The target is the bacterial iron transporter FeoA.

Target sequence: MVNLTEIKEHKSCRIVEIRGGKELIRKLDSLGVRPGVKITKISSHFLKGPVTIHAGCTELALGHGMAKQIIVEG

Starting nanobody, numbered sequentially along the chain: QLQLVESGGGLVQAGGSMRLSCAASGSIAAYEPGWHRQAPGKQRELVAAIRGGSITYDDSVKGRFTISRDNTKNTVYLQMNSLKVEDTAVYYCARSKIASGIFARHWGQGTQVTVSS

The two are predicted to dock like this:
């Protein structure tokens, strides 16, 4: 298992776990990001920049620290 | 979670008019509505948006298209007049917000608009 910052651009994978406080988990769930959801990584920056993903019909741009807390199947 | 459904697309002759609708289910609080379009082989581009009570139009549609909303029905509209062949595209409804360091944009499934001469 790896986190969202560790997958390649245009790679699709499923979310296994969100490691964070209940508020982060709730916020991401309200946006369609939860365990079991398939996501596609659209872009990332080399040095701790934002990570952009698609989850269904939702596009999200997440800060690097937040993206590290999203665990996906490797 | 927020779901968006577009309707109203189809085939229309140049010079004609068409009205697109986008119904939202779920919470739309703090989400700003917009319409985008994607022509074959091109990137999806903004057409019209309501941001902070102000309305923005792409220059190519200004004066011909009107975005509006009915908050009692959670619906946003795109009225398209004086249509041109160049307006042919898949039109997507979008709702966007920034909250707690997250930018989120929800897309509808899209509705095809085809303008024939």
């Amino acid at each position: 298992m790896v986190n969202l910052t560790e997958i390649k651009e245009h790679k699709s994978c499923r979310i296994v776990e969100i490691r964070g406080g209940k508020e982060l988990i709730r916020k991401l769930d309200s946006l369609g990001v939860r365990p079991g959801v398939k996501i596609t990584k659209i872009s990332s920056h080399f040095l701790k920049g934002p990570v952009t993903i698609h989850a269904g019909c939702t596009e999200l741009a997440l800060g690097h620290g937040m993206a590290k807390q999203i665990i996906v199947e490797g | 979670q927020l779901q968006l459904v577009e309707s109203g697309g189809g085939l229309v002759q140049a010079g004609g008019s068409m009205r697109l609708s986008c119904a939202a289910s779920g919470s739309i609080a703090a989400y700003e509505p917009g319409w985008h379009r994607q022509a074959p082989g091109k990137q999806r581009e903004l057409v019209a948006a309501i941001r902070g009570g102000s309305i923005t139009y792409d220059d190519s549609v200004k004066g011909r298209f009107t975005i509006s909303r009915d908050n009692t029905k959670n619906t946003v509209y795109l009225q398209m007049n004086s249509l041109k062949v160049e307006d042919t595209a898949v039109y997507y409804c979008a709702r966007s917000k920034i909250a707690s360091g997250i930018f989120a944009r929800h897309w509808g499934q899209g509705t095809q608009v085809t303008v024939s001469s």

Every structure here is computed, and every verdict on binding comes from a predicted interface score, not a measurement.

## Candidate 1: Ser100Gly

Problem: Ser100, in the binder's CDR3 loop, only grazes the target's Met66. What happens when Ser100Gly removes its side chain?

Solution: The candidate is superior to the starting design by the score and becomes the incumbent. The backbone of Gly100 forms a hydrogen bond with Lys27, on a target helix. Glycine's flexibility probably lets the loop turn in a way that allows this bond.

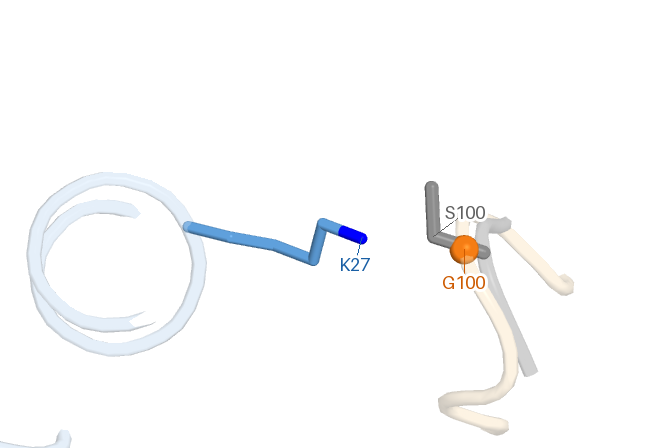
Ser100Gly beside target Lys27, with the old side chain in gray, the new residue in orange and the target's residues in blue. These views use one predicted model apiece and draw its polar contacts as dashes; the description keeps to bonds found in a majority of the models.

## Candidate 2: Gly100Ile

Problem: Gly100 meets the target's Lys27 through its backbone. How does Gly100Ile, which adds a branched hydrophobic side chain, compare?

Solution: It is far inferior by the score, and Gly100 stays. The complex has no reliable predicted arrangement. Isoleucine branches right next to the backbone and may prevent the turn that glycine permits.

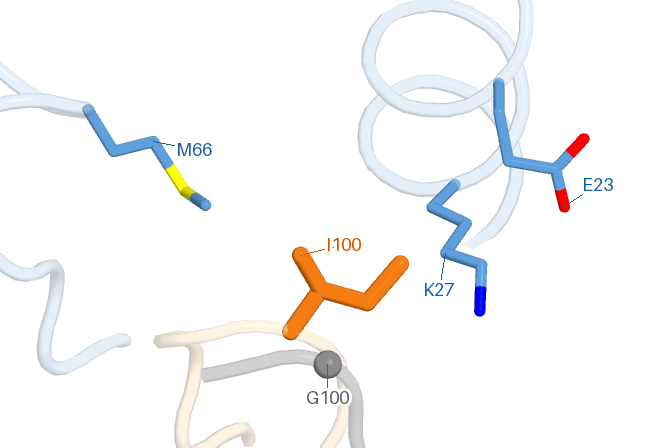
Gly100Ile with target Glu23, Lys27 and Met66.

## Candidate 3: His106Tyr

Problem: His106 in CDR3 rests against Thr58 on a target strand and hydrogen-bonds to it. What does the larger ring of His106Tyr do?

Solution: By the score, this change is far inferior to the incumbent and is dropped. The binder cannot be placed with confidence, so there are no new contacts to read. Tyrosine lacks histidine's ring nitrogens and may be unable to reproduce the hydrogen bond.

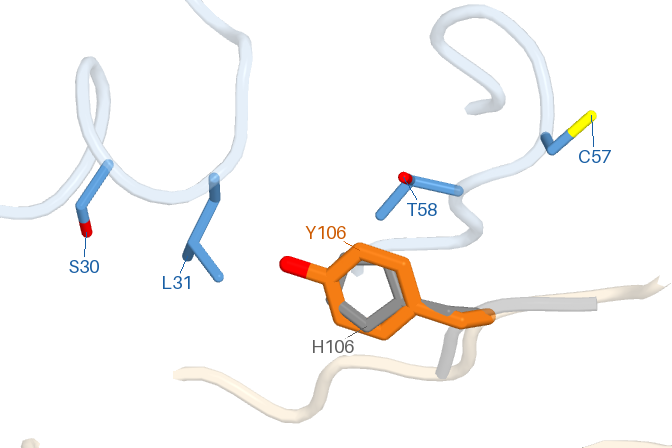
His106Tyr with target Ser30, Leu31, Cys57 and Thr58.

## Candidate 4: Arg105Leu

Problem: Arg105 in CDR3 holds Glu59 on the target strand by a backbone-to-backbone hydrogen bond and a salt bridge. How does the uncharged Arg105Leu fare?

Solution: Leucine is inferior by the score, so Arg105 remains. The backbone bond survives, but the salt bridge goes. The binder's framework residue Trp107 also loses its hydrogen bond to Glu59, while settling against the target's His54, Cys57 and Thr58. The added packing apparently does not repay the lost polar contacts.

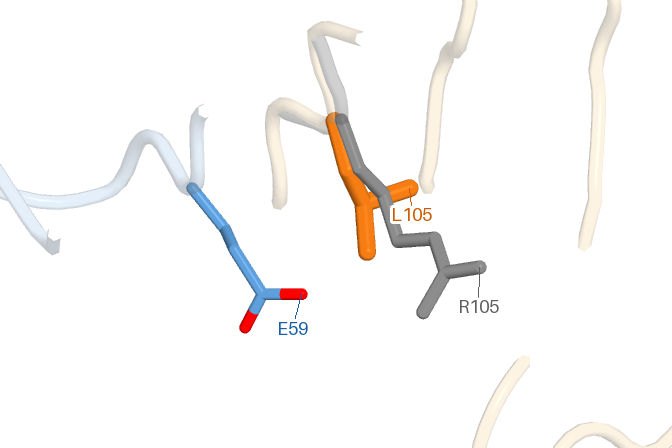
Arg105Leu with target Glu59.

## Candidate 5: Arg105Glu

Problem: Arg105Glu keeps a charge on the residue that pairs with the target's Glu59, but reverses its sign. What follows?

Solution: The candidate is far inferior by the score and is set aside. No dependable model of the complex emerges. Repulsion between the two glutamates would explain why reversing the charge costs more than removing it.

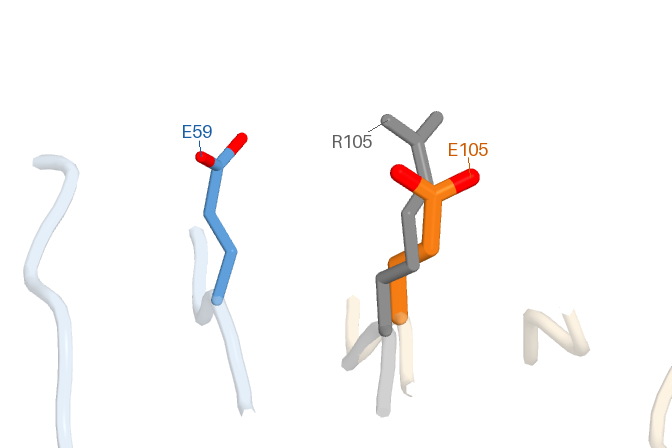
Arg105Glu with target Glu59.

## Candidate 6: Phe103Ala

Problem: Phe103 in CDR3 lies against Ala61 on the target strand, and their backbones share a hydrogen bond. What is the effect of trimming it to a methyl group with Phe103Ala?

Solution: The result is inferior by the score, and the incumbent stands. Ala103 keeps the backbone bond but no longer covers Ala61, and the salt bridge from binder Arg105 to target Glu59 disappears. The ring seems to supply packing and may also steady the neighboring stretch of loop.

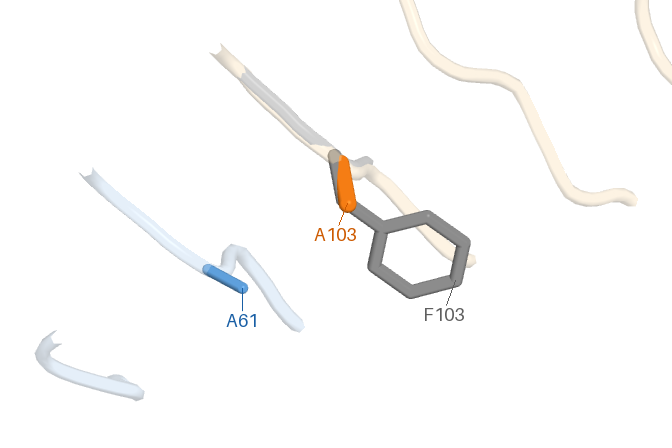
Phe103Ala with target Ala61.

## Candidate 7: Gly100Arg

Problem: Gly100Arg puts a long, flexible, positive side chain where glycine's backbone bonds to the target's Lys27. Where does it rank?

Solution: It is inferior by the score, leaving Gly100 in place. Arg100 loses the bond to Lys27 and only brushes the target's Glu23, Leu24 and Met66. Glycine outranks serine, isoleucine and arginine, which suggests that backbone freedom matters more here than side-chain contacts.

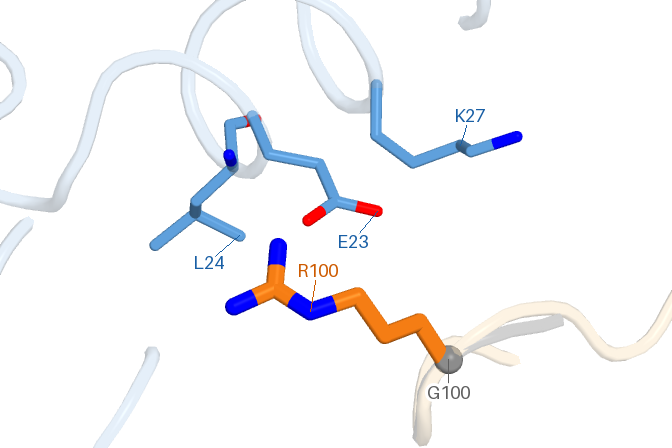
Gly100Arg with target Glu23, Leu24 and Lys27.

## Candidate 8: Phe103Asn

Problem: Phe103 gives the target's Ala61 both a backbone hydrogen bond and a surface to lean on. How does the small polar amide of Phe103Asn compare?

Solution: Asparagine is far inferior by the score and is not kept. The prediction settles on no trustworthy binding mode. Besides losing the ring, the change may bury a polar group without a partner, which could explain why it costs more than alanine.

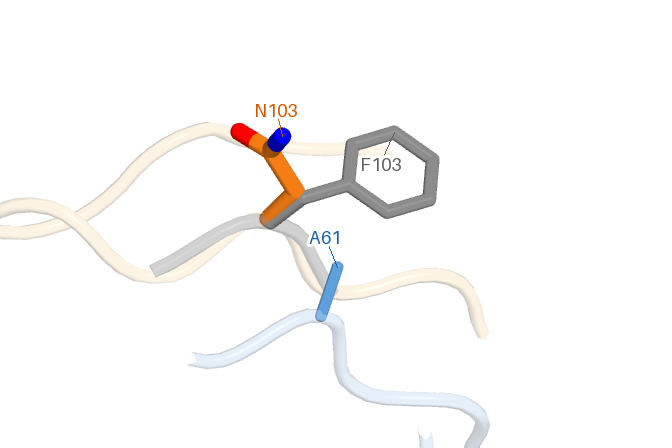
Phe103Asn with target Ala61.

## Candidate 9: Ala104Ile

Problem: Ala104 in CDR3 touches Leu31 on a target helix. What comes of enlarging it with Ala104Ile?

Solution: This candidate is superior by the score, so the incumbent now carries Ser100Gly/Ala104Ile. Ile104 contacts both Leu31 and the target strand's Leu60. The binder's Ile102 trades target Leu28 and Leu31 for Leu60, and its Arg105 gains packing against target Glu59. The larger side chain probably fills hydrophobic space between helix and strand that alanine leaves open.

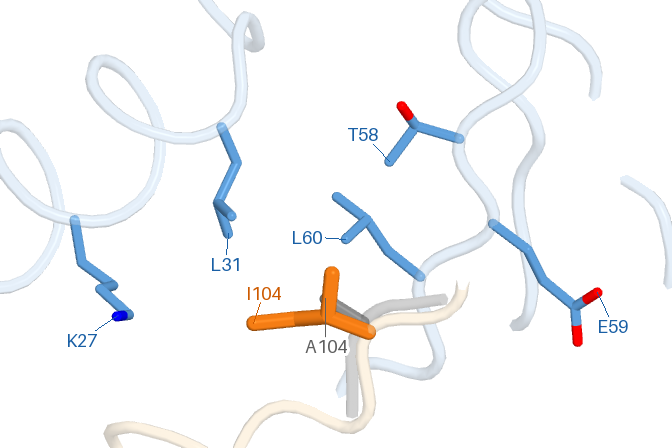
Ala104Ile with target Lys27, Leu31, Thr58, Glu59 and Leu60.

## Candidate 10: Ala99Ile

Problem: Ala99 in CDR3 makes only glancing contact with the target's Lys27. What does the same enlargement do here, as Ala99Ile?

Solution: By the score it is inferior, and the incumbent is unchanged. Ile99 merely skims the target's Leu31, while the binder's Ile102 regains contact with that leucine. These contacts do not clearly explain the drop, though the added hydrophobic bulk may find little to bury itself against.

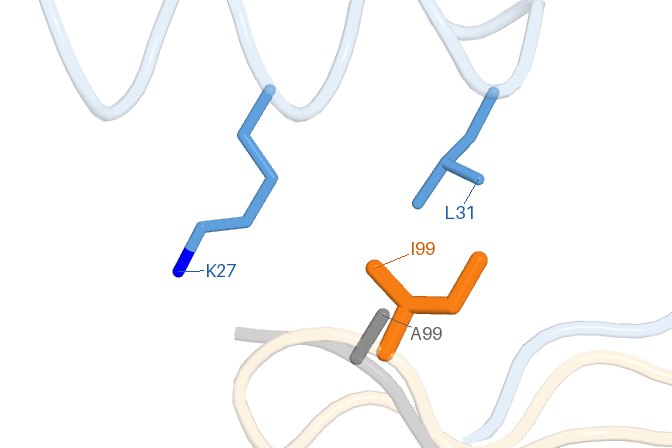
Ala99Ile with target Lys27 and Leu31.

## Candidate 11: Ile104Asn

Problem: Ile104 sits against the target's Leu31 and Leu60. How does Ile104Asn, similar in size but polar, perform?

Solution: It is far inferior by the score, so Ile104 is retained. No convincing placement of the binder is found. Leucine side chains offer an amide no hydrogen bonds, so isoleucine's advantage over alanine likely depends on its added bulk being hydrophobic.

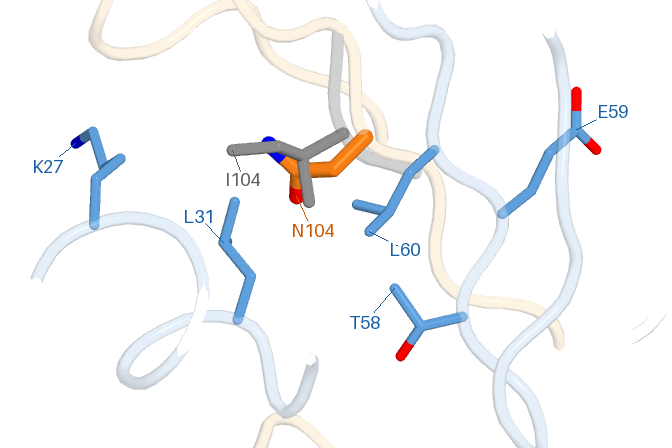
Ile104Asn with target Lys27, Leu31, Thr58, Glu59 and Leu60.

## Candidate 12: His106Tyr

Problem: His106 still leans on the target's Thr58 and hydrogen-bonds to it. How does His106Tyr fare in an incumbent that includes Ile104?

Solution: Tyrosine is again inferior by the score, though less severely, and His106 stays. Tyr106 lies against Thr58 without the hydrogen bond, and binder Ile102 picks up target Leu31. This supports the inference that histidine's polar contact matters and a ring alone is not enough.

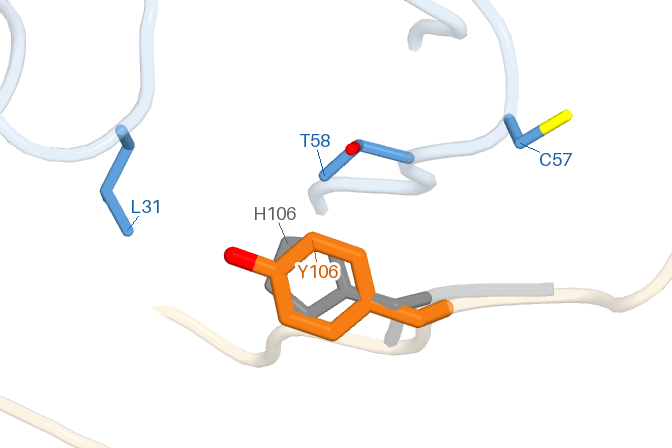
His106Tyr with target Leu31, Cys57 and Thr58.

## Candidate 13: Phe103Met

Problem: Phe103 covers the target's Ala61 and pairs with its backbone. What happens when Phe103Met exchanges the ring for a flexible hydrophobic chain?

Solution: The change is inferior by the score and is not carried forward. Met103 keeps both interactions with Ala61 and also reaches the target's Glu59, so the contacts alone do not account for the result. With alanine and asparagine also ranking lower, the position seems to prefer a broad, rigid aromatic surface.

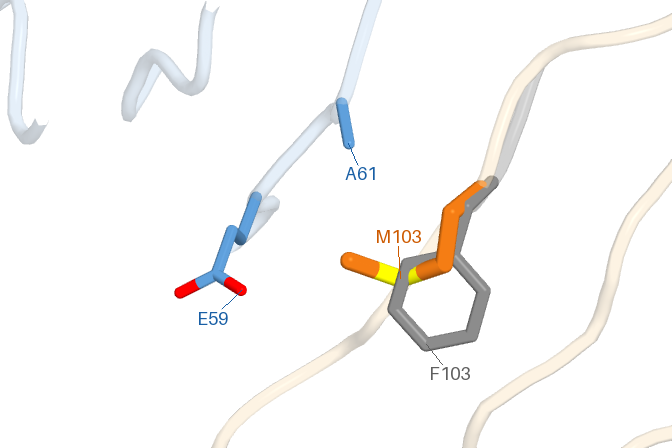
Phe103Met with target Glu59 and Ala61.

## Candidate 14: Gly101Ile

Problem: Gly101 in CDR3 has only faint contact with the target's Ala61. What does giving it a side chain through Gly101Ile do?

Solution: The candidate is far inferior by the score, and Gly101 remains. Ile101 presses against Met66 on a target helix, but the binder's Ile102 loses target Leu60. A branched residue here may distort the turn and pull its neighbor out of position.

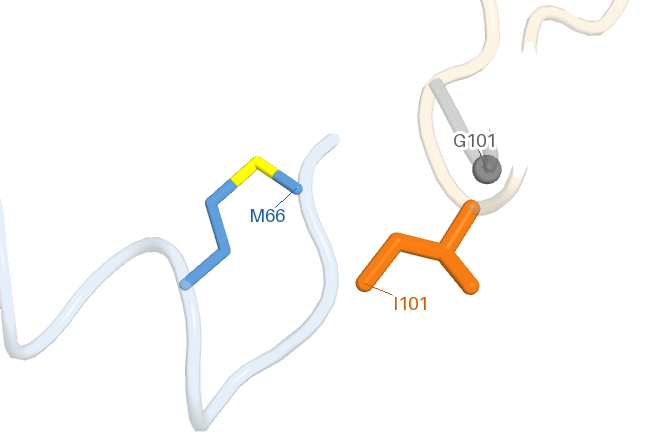
Gly101Ile with target Met66.

## Candidate 15: Ile102Val

Problem: Ile102 in CDR3 nestles among the target's Lys27, Leu60, Leu62 and Met66. How does Ile102Val, smaller by one carbon, compare?

Solution: Valine is far inferior by the score, so the incumbent keeps Ile102. Val102 still meets Leu60, Leu62 and Met66 but no longer reaches Lys27. Isoleucine's full length appears necessary to span the gap from the strand to that helix.

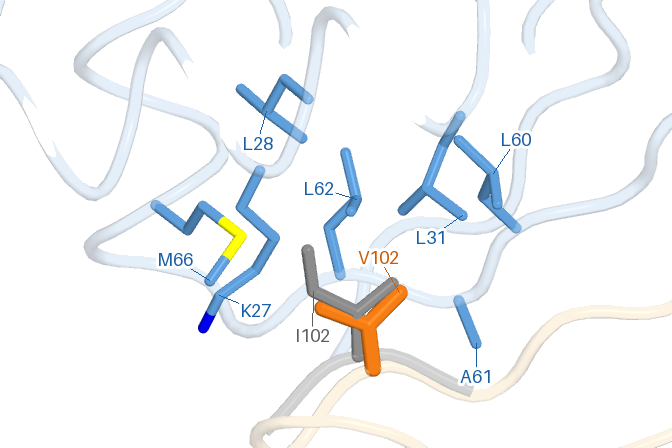
Ile102Val with target Lys27, Leu28, Leu31, Leu60, Ala61, Leu62 and Met66.

## Candidate 16: Ala99Asp

Problem: Ala99 scarcely reaches the target's Lys27. What is the effect of placing a short acidic side chain there with Ala99Asp?

Solution: Aspartate is superior by the score and joins the incumbent. Asp99 rests against Lys27 and forms a salt bridge with it. Since isoleucine ranks below alanine here, the gain probably comes from complementary charge rather than added size.

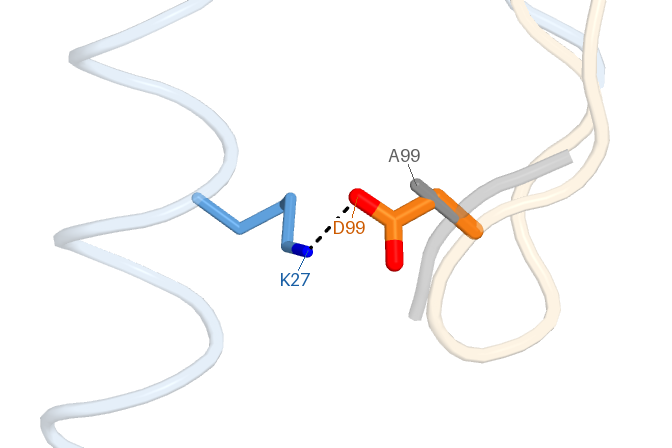
Ala99Asp with target Lys27.

## What the predictions favor

The best design of the series carries Ala99Asp/Ser100Gly/Ala104Ile. It is far superior to the starting design by the score, and its interface is predicted with moderate confidence.

Final sequence: QLQLVESGGGLVQAGGSMRLSCAASGSIAAYEPGWHRQAPGKQRELVAAIRGGSITYDDSVKGRFTISRDNTKNTVYLQMNSLKVEDTAVYYCARSKIDGGIFIRHWGQGTQVTVSS

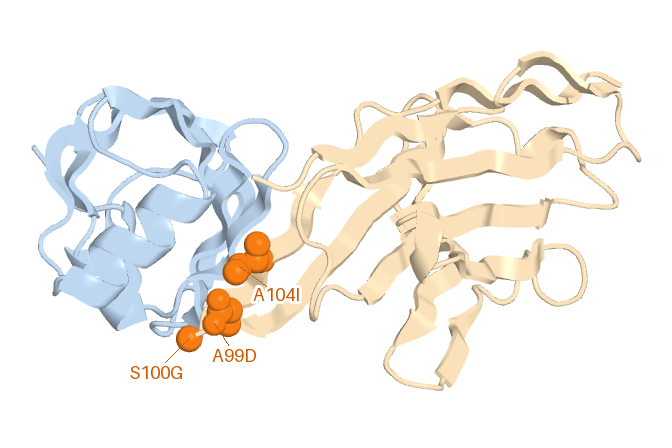
The whole final complex, with the target in pale blue, the binder in pale orange and the side chains that differ from the start as orange spheres.

The predictions favor a CDR3 that runs alongside a FeoA strand, with the backbones of binder Phe103, Arg105 and the adjoining framework Trp107 bonded to target Ala61, Glu59 and Cys57, respectively. Side chains matter along this stretch too. The preferred ones are an aromatic ring at 103 over Ala61, a positive charge at 105 opposite Glu59, and a histidine at 106 that hydrogen-bonds to target Thr58.

Between the target's strand and helices, the models favor hydrophobic side chains with enough reach. Binder Ile102 spans target Lys27, Leu60, Leu62 and Met66, and binder Ile104 bridges target Leu31 and Leu60. Earlier in the loop, they favor an acid at 99 to pair with Lys27 and glycines at 100 and 101, probably to let the chain turn.

By these predictions, the changes to avoid are hydrophobic bulk at 99, large side chains at 100 or 101, shortening 102, removing the ring at 103, a polar amide at 103 or 104, removing or reversing the charge at 105, and giving up the hydrogen bond at 106.